The target is the PI3K-RBD domain of human phosphatidylinositol 4,5-bisphosphate 3-kinase catalytic subunit alpha isoform.

Target sequence: KGQIIVVIWVIVSPNNDKQKYTLKINHDCVPEQVIAEAIRKKTRSMLLSSEQLKLCVLEYQGKYILKVCGCDEYFLEKYPLSQYKYIRSCIMLGRMPNLMLMA

Starting nanobody (VHH) binder, numbered sequentially: DVQLVESGGGLVQAGGSLRLSCAASGFTLSSNLMYWGRQAPGKGREWVSGINSRSGYTAYASSVKGRFTISRDNAKNTLYLQMNNLKPEDTALYYCARMEMSGFIPARLYWGQGTQVTVSS

The predicted pose of the binder on its target:
Amino acid sequence: KGQIIVVIWVIVSPNNDKQKYTLKINHDCVPEQVIAEAIRKKTRSMLLSSEQLKLCVLEYQGKYILKVCGCDEYFLEKYPLSQYKYIRSCIMLGRMPNLMLMA
Amino acid sequence: DVQLVESGGGLVQAGGSLRLSCAASGFTLSSNLMYWGRQAPGKGREWVSGINSRSGYTAYASSVKGRFTISRDNAKNTLYLQMNNLKPEDTALYYCARMEMSGFIPARLYWGQGTQVTVSS
Repeated sequence: KGQIIVVIWVIVSPNNDKQKYTLKINHDCVPEQVIAEAIRKKTRSMLLSSEQLKLCVLEYQGKYILKVCGCDEYFLEKYPLSQYKYIRSCIMLGRMPNLMLMA
Repeated sequence: DVQLVESGGGLVQAGGSLRLSCAASGFTLSSNLMYWGRQAPGKGREWVSGINSRSGYTAYASSVKGRFTISRDNAKNTLYLQMNNLKPEDTALYYCARMEMSGFIPARLYWGQGTQVTVSS
């Protein structure tokens, strides 16, 4: 199936608390697609129409990058997640990758 | 304080035109994703149109595409909805909305009070 579970951490206002979101995604997804899924997950309770959600994703998707939590490894290229060493290591060890959504 | 104040509604005959305004205060309108929505009597709120902050990319519900145009005037901090070829089914309370953030990720919509548009046959 090629699905993996990824934990995405985001900073929320007003006190800079961190919240995490769990995504089940295809390991062939590129970082931009993972960011889009994080936005969709966060906004689910707003019950946006498909066109509203498309605008929302277009507005915010390009404002973020993904980073490995706890180190300076950034997902700057447009490779499938499965090509990144950290992701491969997590899969091999049976661990969920933990990524930070950065502005 | 964030405020959205809609105006420009009224009674118009089918085939007519109206331009709605949404005056924004407490934030910069052009730095925000903005929507128009509407609510007809006895129905839920329906999305109508949206405009993103940077490129000004616009989108429309299929029921209004080709007849309605969303725009903004950054100098006046005002959002507009030009409505042409109005139909009785366009009768509704029209609202503008701002996407509000929690941290730097979208969290909820903030809606104005609305302006009534009534289209007679």

All structures and effects described here are computed, and none rests on a binding measurement.

## Variant 1

The binder changes M99V, G103T and R108I, all in CDR3, are predicted to impair binding. The shorter Val99 loses methionine's contacts with target Met46, Cys56 and Tyr60, and the backbone hydrogen bond from position 103 moves from target Ser13 to Tyr60. The binder shifts, and its Tyr35 leaves target Gln52. Lost hydrophobic packing may contribute.

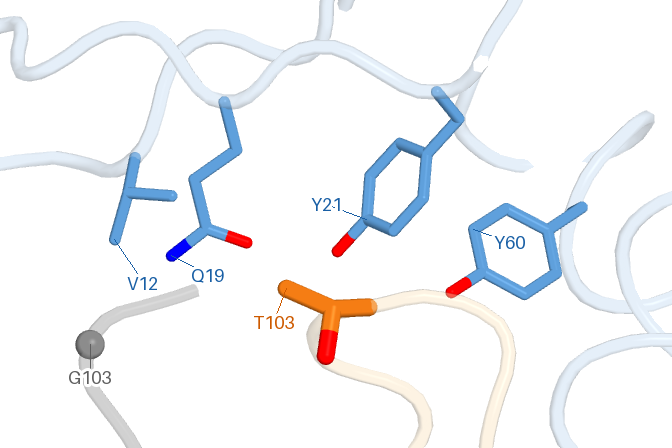
G103T with target Val12, Gln19, Tyr21 and Tyr60 in blue, the old side chain (gray) overlaid on the new pose and the new one in orange. In every panel, a dashed line is a polar contact in that particular model; the text counts only contacts that most of the models share.

## Variant 2

Combining G103Y with A107F is predicted to impair binding. Tyr103 lies along target residues Ile11 to Pro14, and Phe107 reaches target Lys42, Thr43, Met46, Cys56 and Tyr60, a surface alanine only grazes. However, the binder moves and its Tyr35 loses target Gln52, so the rings may fit at the expense of contacts elsewhere.

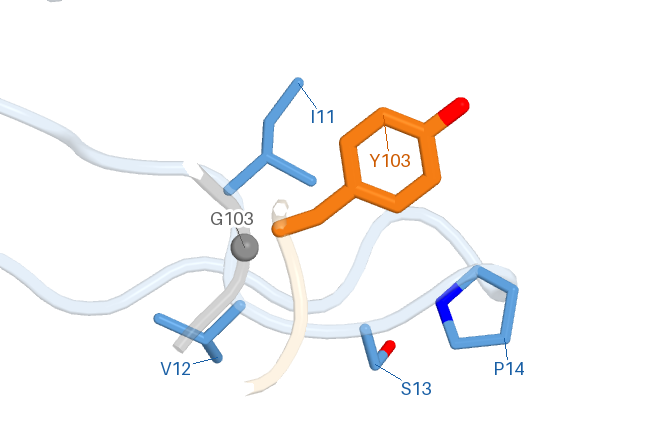
G103Y beside target Ile11, Val12, Ser13 and Pro14.

## Variant 3

G103S and R108L together are predicted to impair binding. Ser103 touches target Val12 but lacks glycine's backbone hydrogen bond to target Ser13, while Leu108 gives up a marginal contact with target Met46. Binder Leu33 and Tyr35 also lose target Cys56 and Gln52, respectively, which may add to the cost.

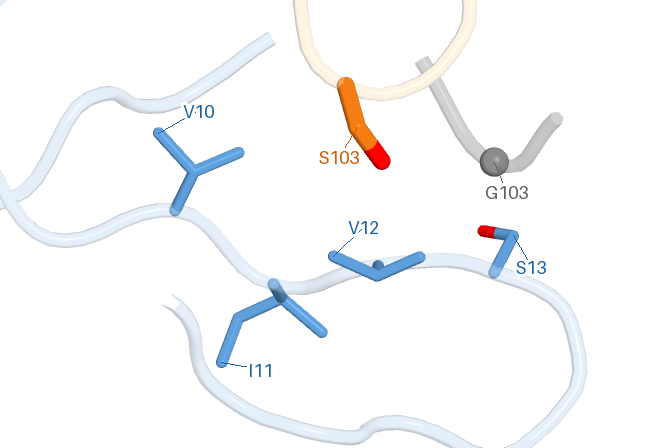
G103S, overlaid on the new pose, with target Val10, Ile11, Val12 and Ser13.

## Variant 4

For Y57I with F104P, the prediction is impaired binding. Ile57 retains little of tyrosine's packing against target Leu55 and Leu58. Pro104 keeps the backbone hydrogen bond to target Tyr64, but rests against target Val10 and Tyr64 instead of Ala103. Removing either aromatic ring could be responsible.

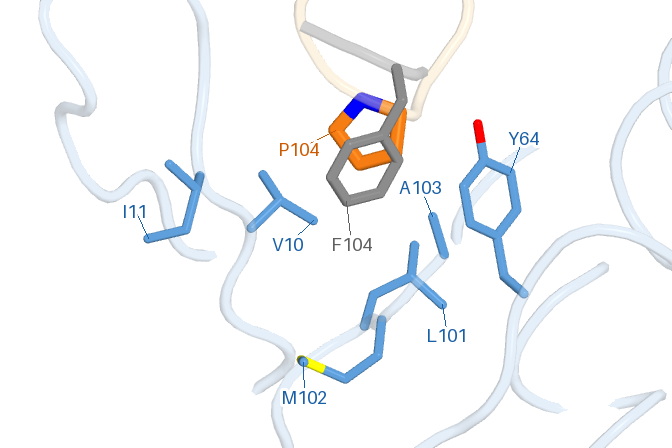
F104P among target Val10, Tyr64, Leu101 and Ala103.

## Variant 5

N52T, S102P and L109I leave predicted binding essentially unchanged. Binder position 52 trades target Glu59 for Leu55, Pro102 makes no lasting contact, and Ile109 settles against target Met46. Binder Tyr35 loses its contacts while Arg54 and Tyr57 gain hydrogen bonds, possibly in compensation. The starting sequence remains the working design.

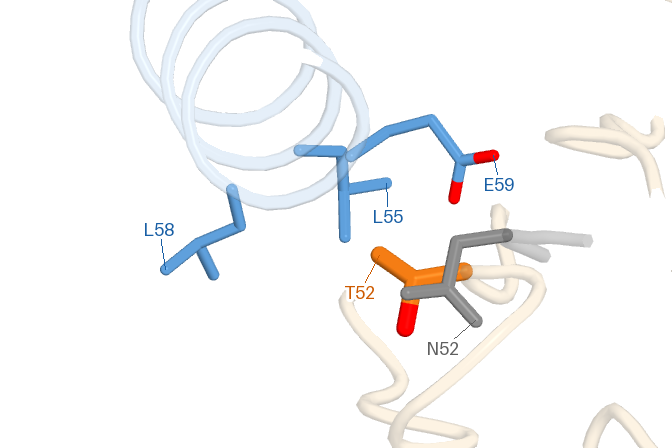
N52T near target Leu55, Leu58 and Glu59.

## Variant 6

Introducing L33F, S53K and R108I is predicted to impair binding severely. The complex cannot be modelled reliably, so the new contacts are unknown. In the working design, Leu33 sits against target Leu55, Cys56 and Glu59, and Ser53 hydrogen-bonds to that glutamate through both backbone and side chain. Larger residues may crowd this site.

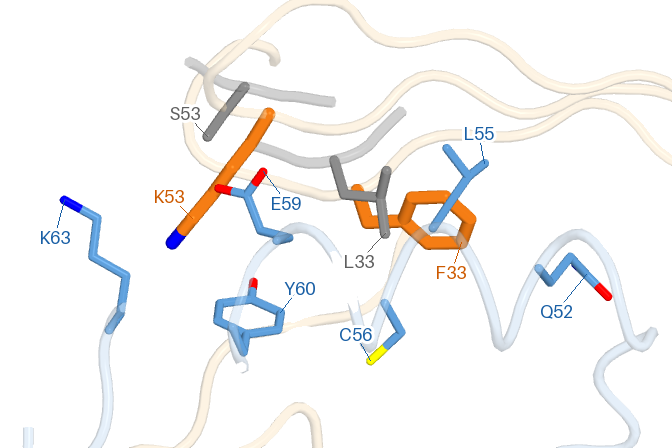
L33F and S53K with target Leu55, Cys56, Glu59 and Lys63.

## Variant 7

The pair N52T and I105L is predicted to improve binding. Thr52 keeps asparagine's contact with target Glu59 and adds target Leu55. Leu105 stays against target Lys42 and exchanges target Val10 for Tyr21, Tyr64 and Leu101, suggesting that leucine's shape suits this largely hydrophobic patch. The gain comes even though binder Gly103 loses its hydrogen bond. Both changes enter the working design.

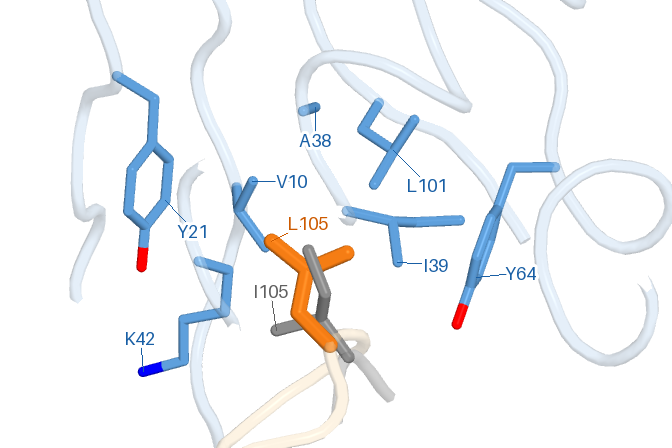
I105L among target Val10, Tyr21, Lys42, Tyr64 and Leu101.

## Variant 8

With G103Y, A107L and L109M, predicted binding stays about level. Tyr103 meets target Val12, Ser13 and Pro14, and Leu107 meets target Met46 and Tyr60, both replacing faint contacts, while Met109 has no stable partner. The binder repositions, losing some Leu33 packing and the Tyr35 hydrogen bond, which may cancel the gains.

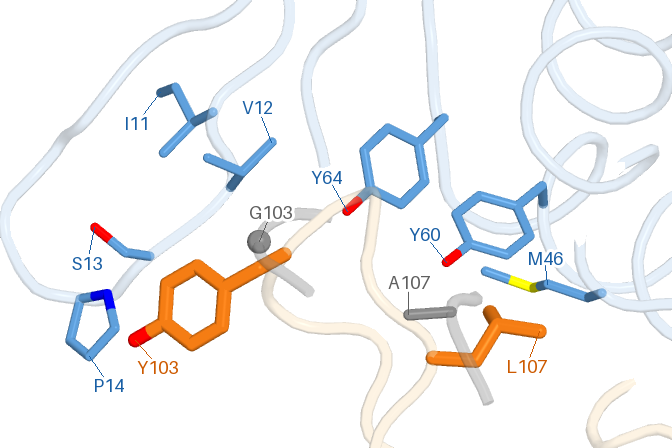
G103Y and A107L with target Val12, Ser13, Pro14, Met46 and Tyr60.

## Variant 9

M99L plus A107F is predicted to impair binding. Leu99 holds target Met46 and Cys56 but loses target Tyr60. Phe107, like the alanine it replaces, only brushes target Lys42 and Met46, so here the ring appears to add bulk without useful packing.

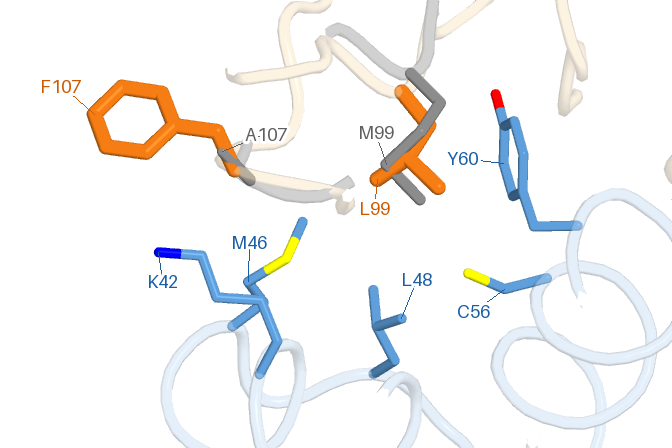
M99L and A107F near target Lys42, Met46, Cys56 and Tyr60.

## Variant 10

I51Y, Y57L and G103V have little net effect on predicted binding. Binder position 51 remains peripheral, and Leu57 loosens the packing against target Leu55 and Leu58. Val103 reaches target Tyr64 and Ala103, which glycine does not, while binder Phe104 loses its hydrogen bond. These gains and losses seem to balance.

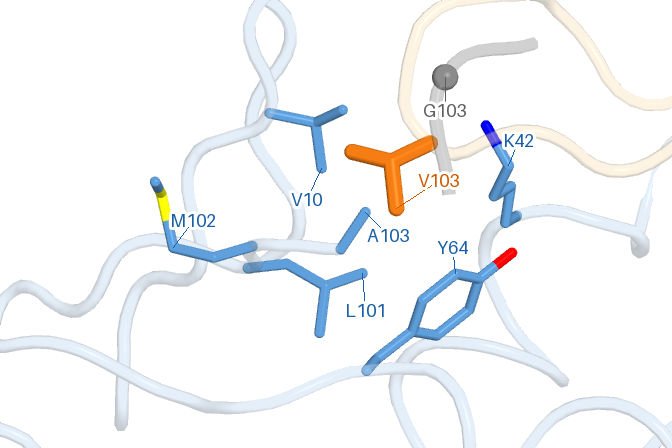
G103V, overlaid on the new pose, with target Val10, Tyr64, Leu101 and Ala103.

## Variant 11

Together, M101R, P106D and A107F are predicted to improve binding. Arg101 preserves the contact with target Tyr60 and adds a hydrogen bond to target Tyr64. Asp106 trades proline's packing against target Thr43, Cys56 and Tyr60 for a salt bridge to target Lys42. Phe107 now covers target Ile39, Thr43, Met46 and Tyr60.

Because A107F accompanies poorer predictions in variants 2 and 9, which retain binder Pro106, replacing the proline may let the ring settle productively. No variant isolates this effect. All three changes are carried forward.

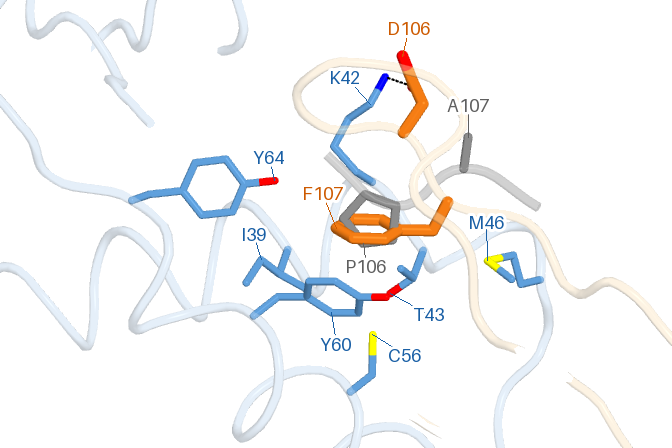
A107F and P106D with target Ile39, Lys42, Thr43, Met46 and Tyr60.

## Variant 12

The set L33Y, F104Y and L109F is predicted to impair binding greatly. Tyr33 lacks leucine's contact with target Cys56, Tyr104 keeps most of phenylalanine's contacts, and position 109 stays on target Met46. Binder Tyr35 loses target Gln52 and Leu55. As in variant 6, a ring at position 33 may be too bulky, although neither variant tests it alone.

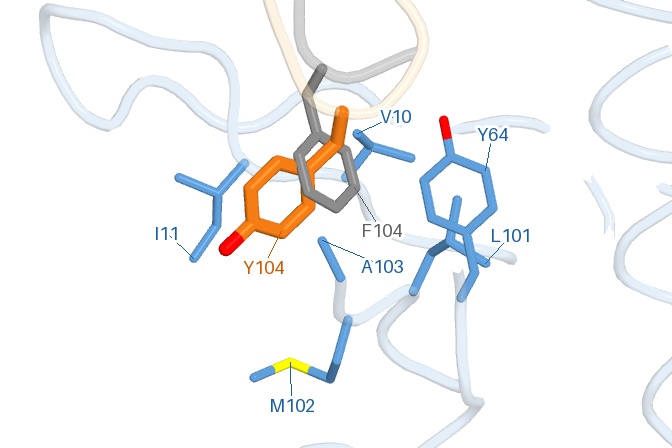
F104Y among target Val10, Tyr64, Leu101, Met102 and Ala103.

## Variant 13

M99L and L109M make no appreciable difference to predicted binding. Leu99 keeps methionine's contacts and adds target Leu48, while Met109 replaces leucine against target Met46. Both positions appear to tolerate these similarly sized hydrophobic residues. The working design is retained.

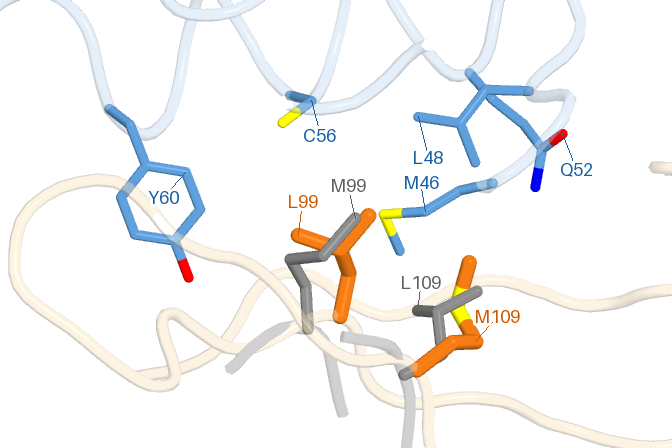
M99L and L109M near target Met46, Leu48, Cys56 and Tyr60.

## Variant 14

When T52H accompanies F104Y, the changes are predicted to impair binding. His52 leaves target Leu55 for Leu58 and Glu59, hydrogen-bonding to the latter. Tyr104 gains hydrogen bonds to target Ile11 and Ser13 but loses packing against target Tyr64, Leu101 and Met102. The new polar contacts may not repay the lost hydrophobic burial.

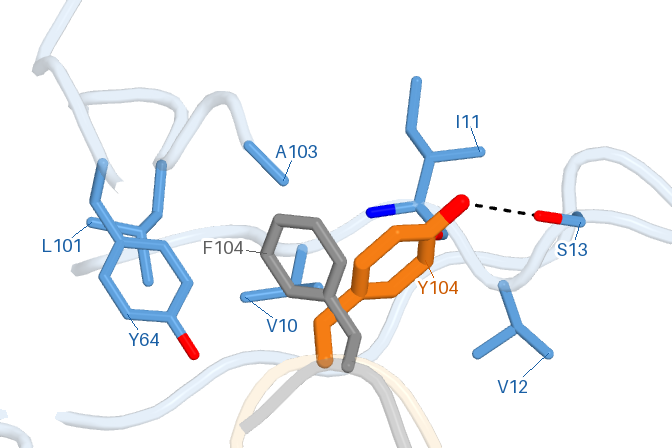
F104Y beside target Val10, Ile11, Val12, Ser13 and Tyr64.

## Variant 15

Y35L, G50Y and R101A are jointly predicted to impair binding. Leu35 loses all of tyrosine's contacts, and Ala101 still touches target Tyr60 but cannot reproduce arginine's hydrogen bond to target Tyr64. Tyr50 gains packing against target Leu55, apparently too little to compensate, as the binder shifts and its Trp47 leaves target Glu51 and Gln52.

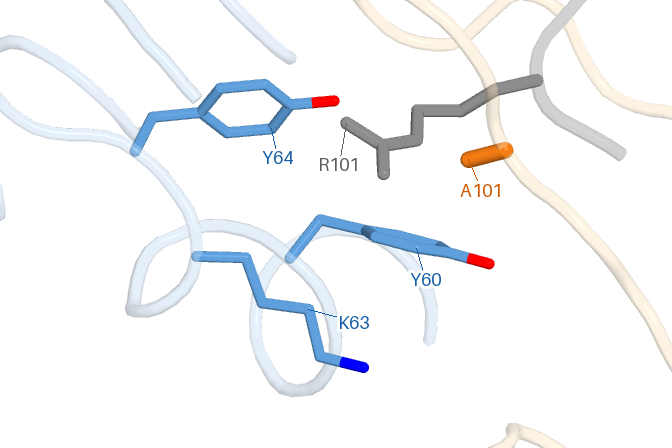
R101A near target Tyr60, Lys63 and Tyr64.

## Variant 16

For M99L with E100A, improved binding is predicted. Leu99 gains target Leu48 and keeps the backbone hydrogen bond to target Tyr60, though it no longer packs against that residue. Ala100, like glutamate before it, hardly reaches the target. M99L brings no gain in variants 9 and 13, so removing the charge may matter, but the contacts do not explain the result. Both changes are kept.

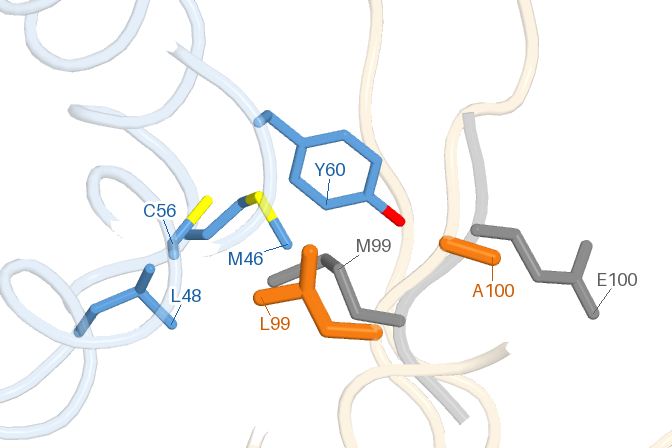
M99L and E100A with target Met46, Leu48, Cys56 and Tyr60.

## Final design and target preferences

Variant 16 is the best design of the series. It carries N52T, M99L, E100A, M101R, I105L, P106D and A107F, and is predicted to bind far better than the starting design, with a confidently modelled interface.

Final sequence: DVQLVESGGGLVQAGGSLRLSCAASGFTLSSNLMYWGRQAPGKGREWVSGITSRSGYTAYASSVKGRFTISRDNAKNTLYLQMNNLKPEDTALYYCARLARSGFLDFRLYWGQGTQVTVSS

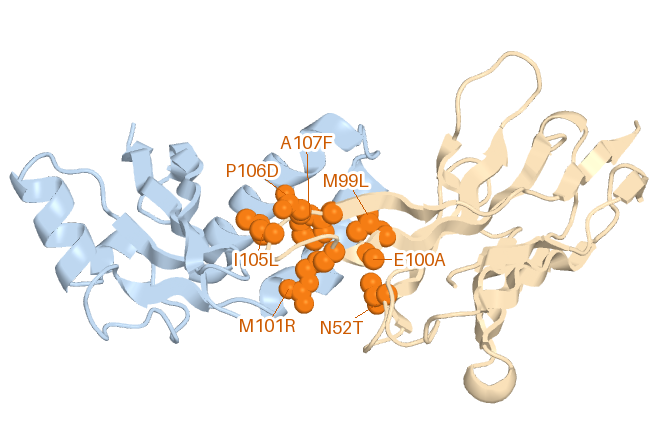
The final complex, with the target pale blue, the binder pale orange and side chains that differ from the start as orange spheres.

Along the target's helical stretch from Glu51 to Glu59, the predictions favor a binder with aliphatic Leu33, aromatic Tyr35, Trp47 and Tyr57, and compact Thr52, Ser53 and Ala59. Of these, Tyr35 hydrogen-bonds to the backbone of target Gln52, and Ser53 to target Glu59.

In CDR3, they favor hydrophobic Leu99, Phe107 and Leu109 around target Met46, with Phe104 and Leu105 against target Tyr64 and Leu101. Polar partners complete this surface: an acidic residue at binder position 106 for target Lys42, and a long hydrogen-bond donor at 101 for target Tyr64. A small neutral residue appears to suit binder position 100.

The predictions disfavor binder variants with a ring at 33, lysine at 53, tyrosine or proline at 104, or a hydrophobic replacement for Arg108, and enlarging Gly103 brings no benefit. Variants that break the hydrogen bond from binder Tyr35 are neutral at best. Since every change is tested alongside others, these preferences are inferences, but together they favor adding CDR3 contacts while leaving the CDR1 and CDR2 contacts seated.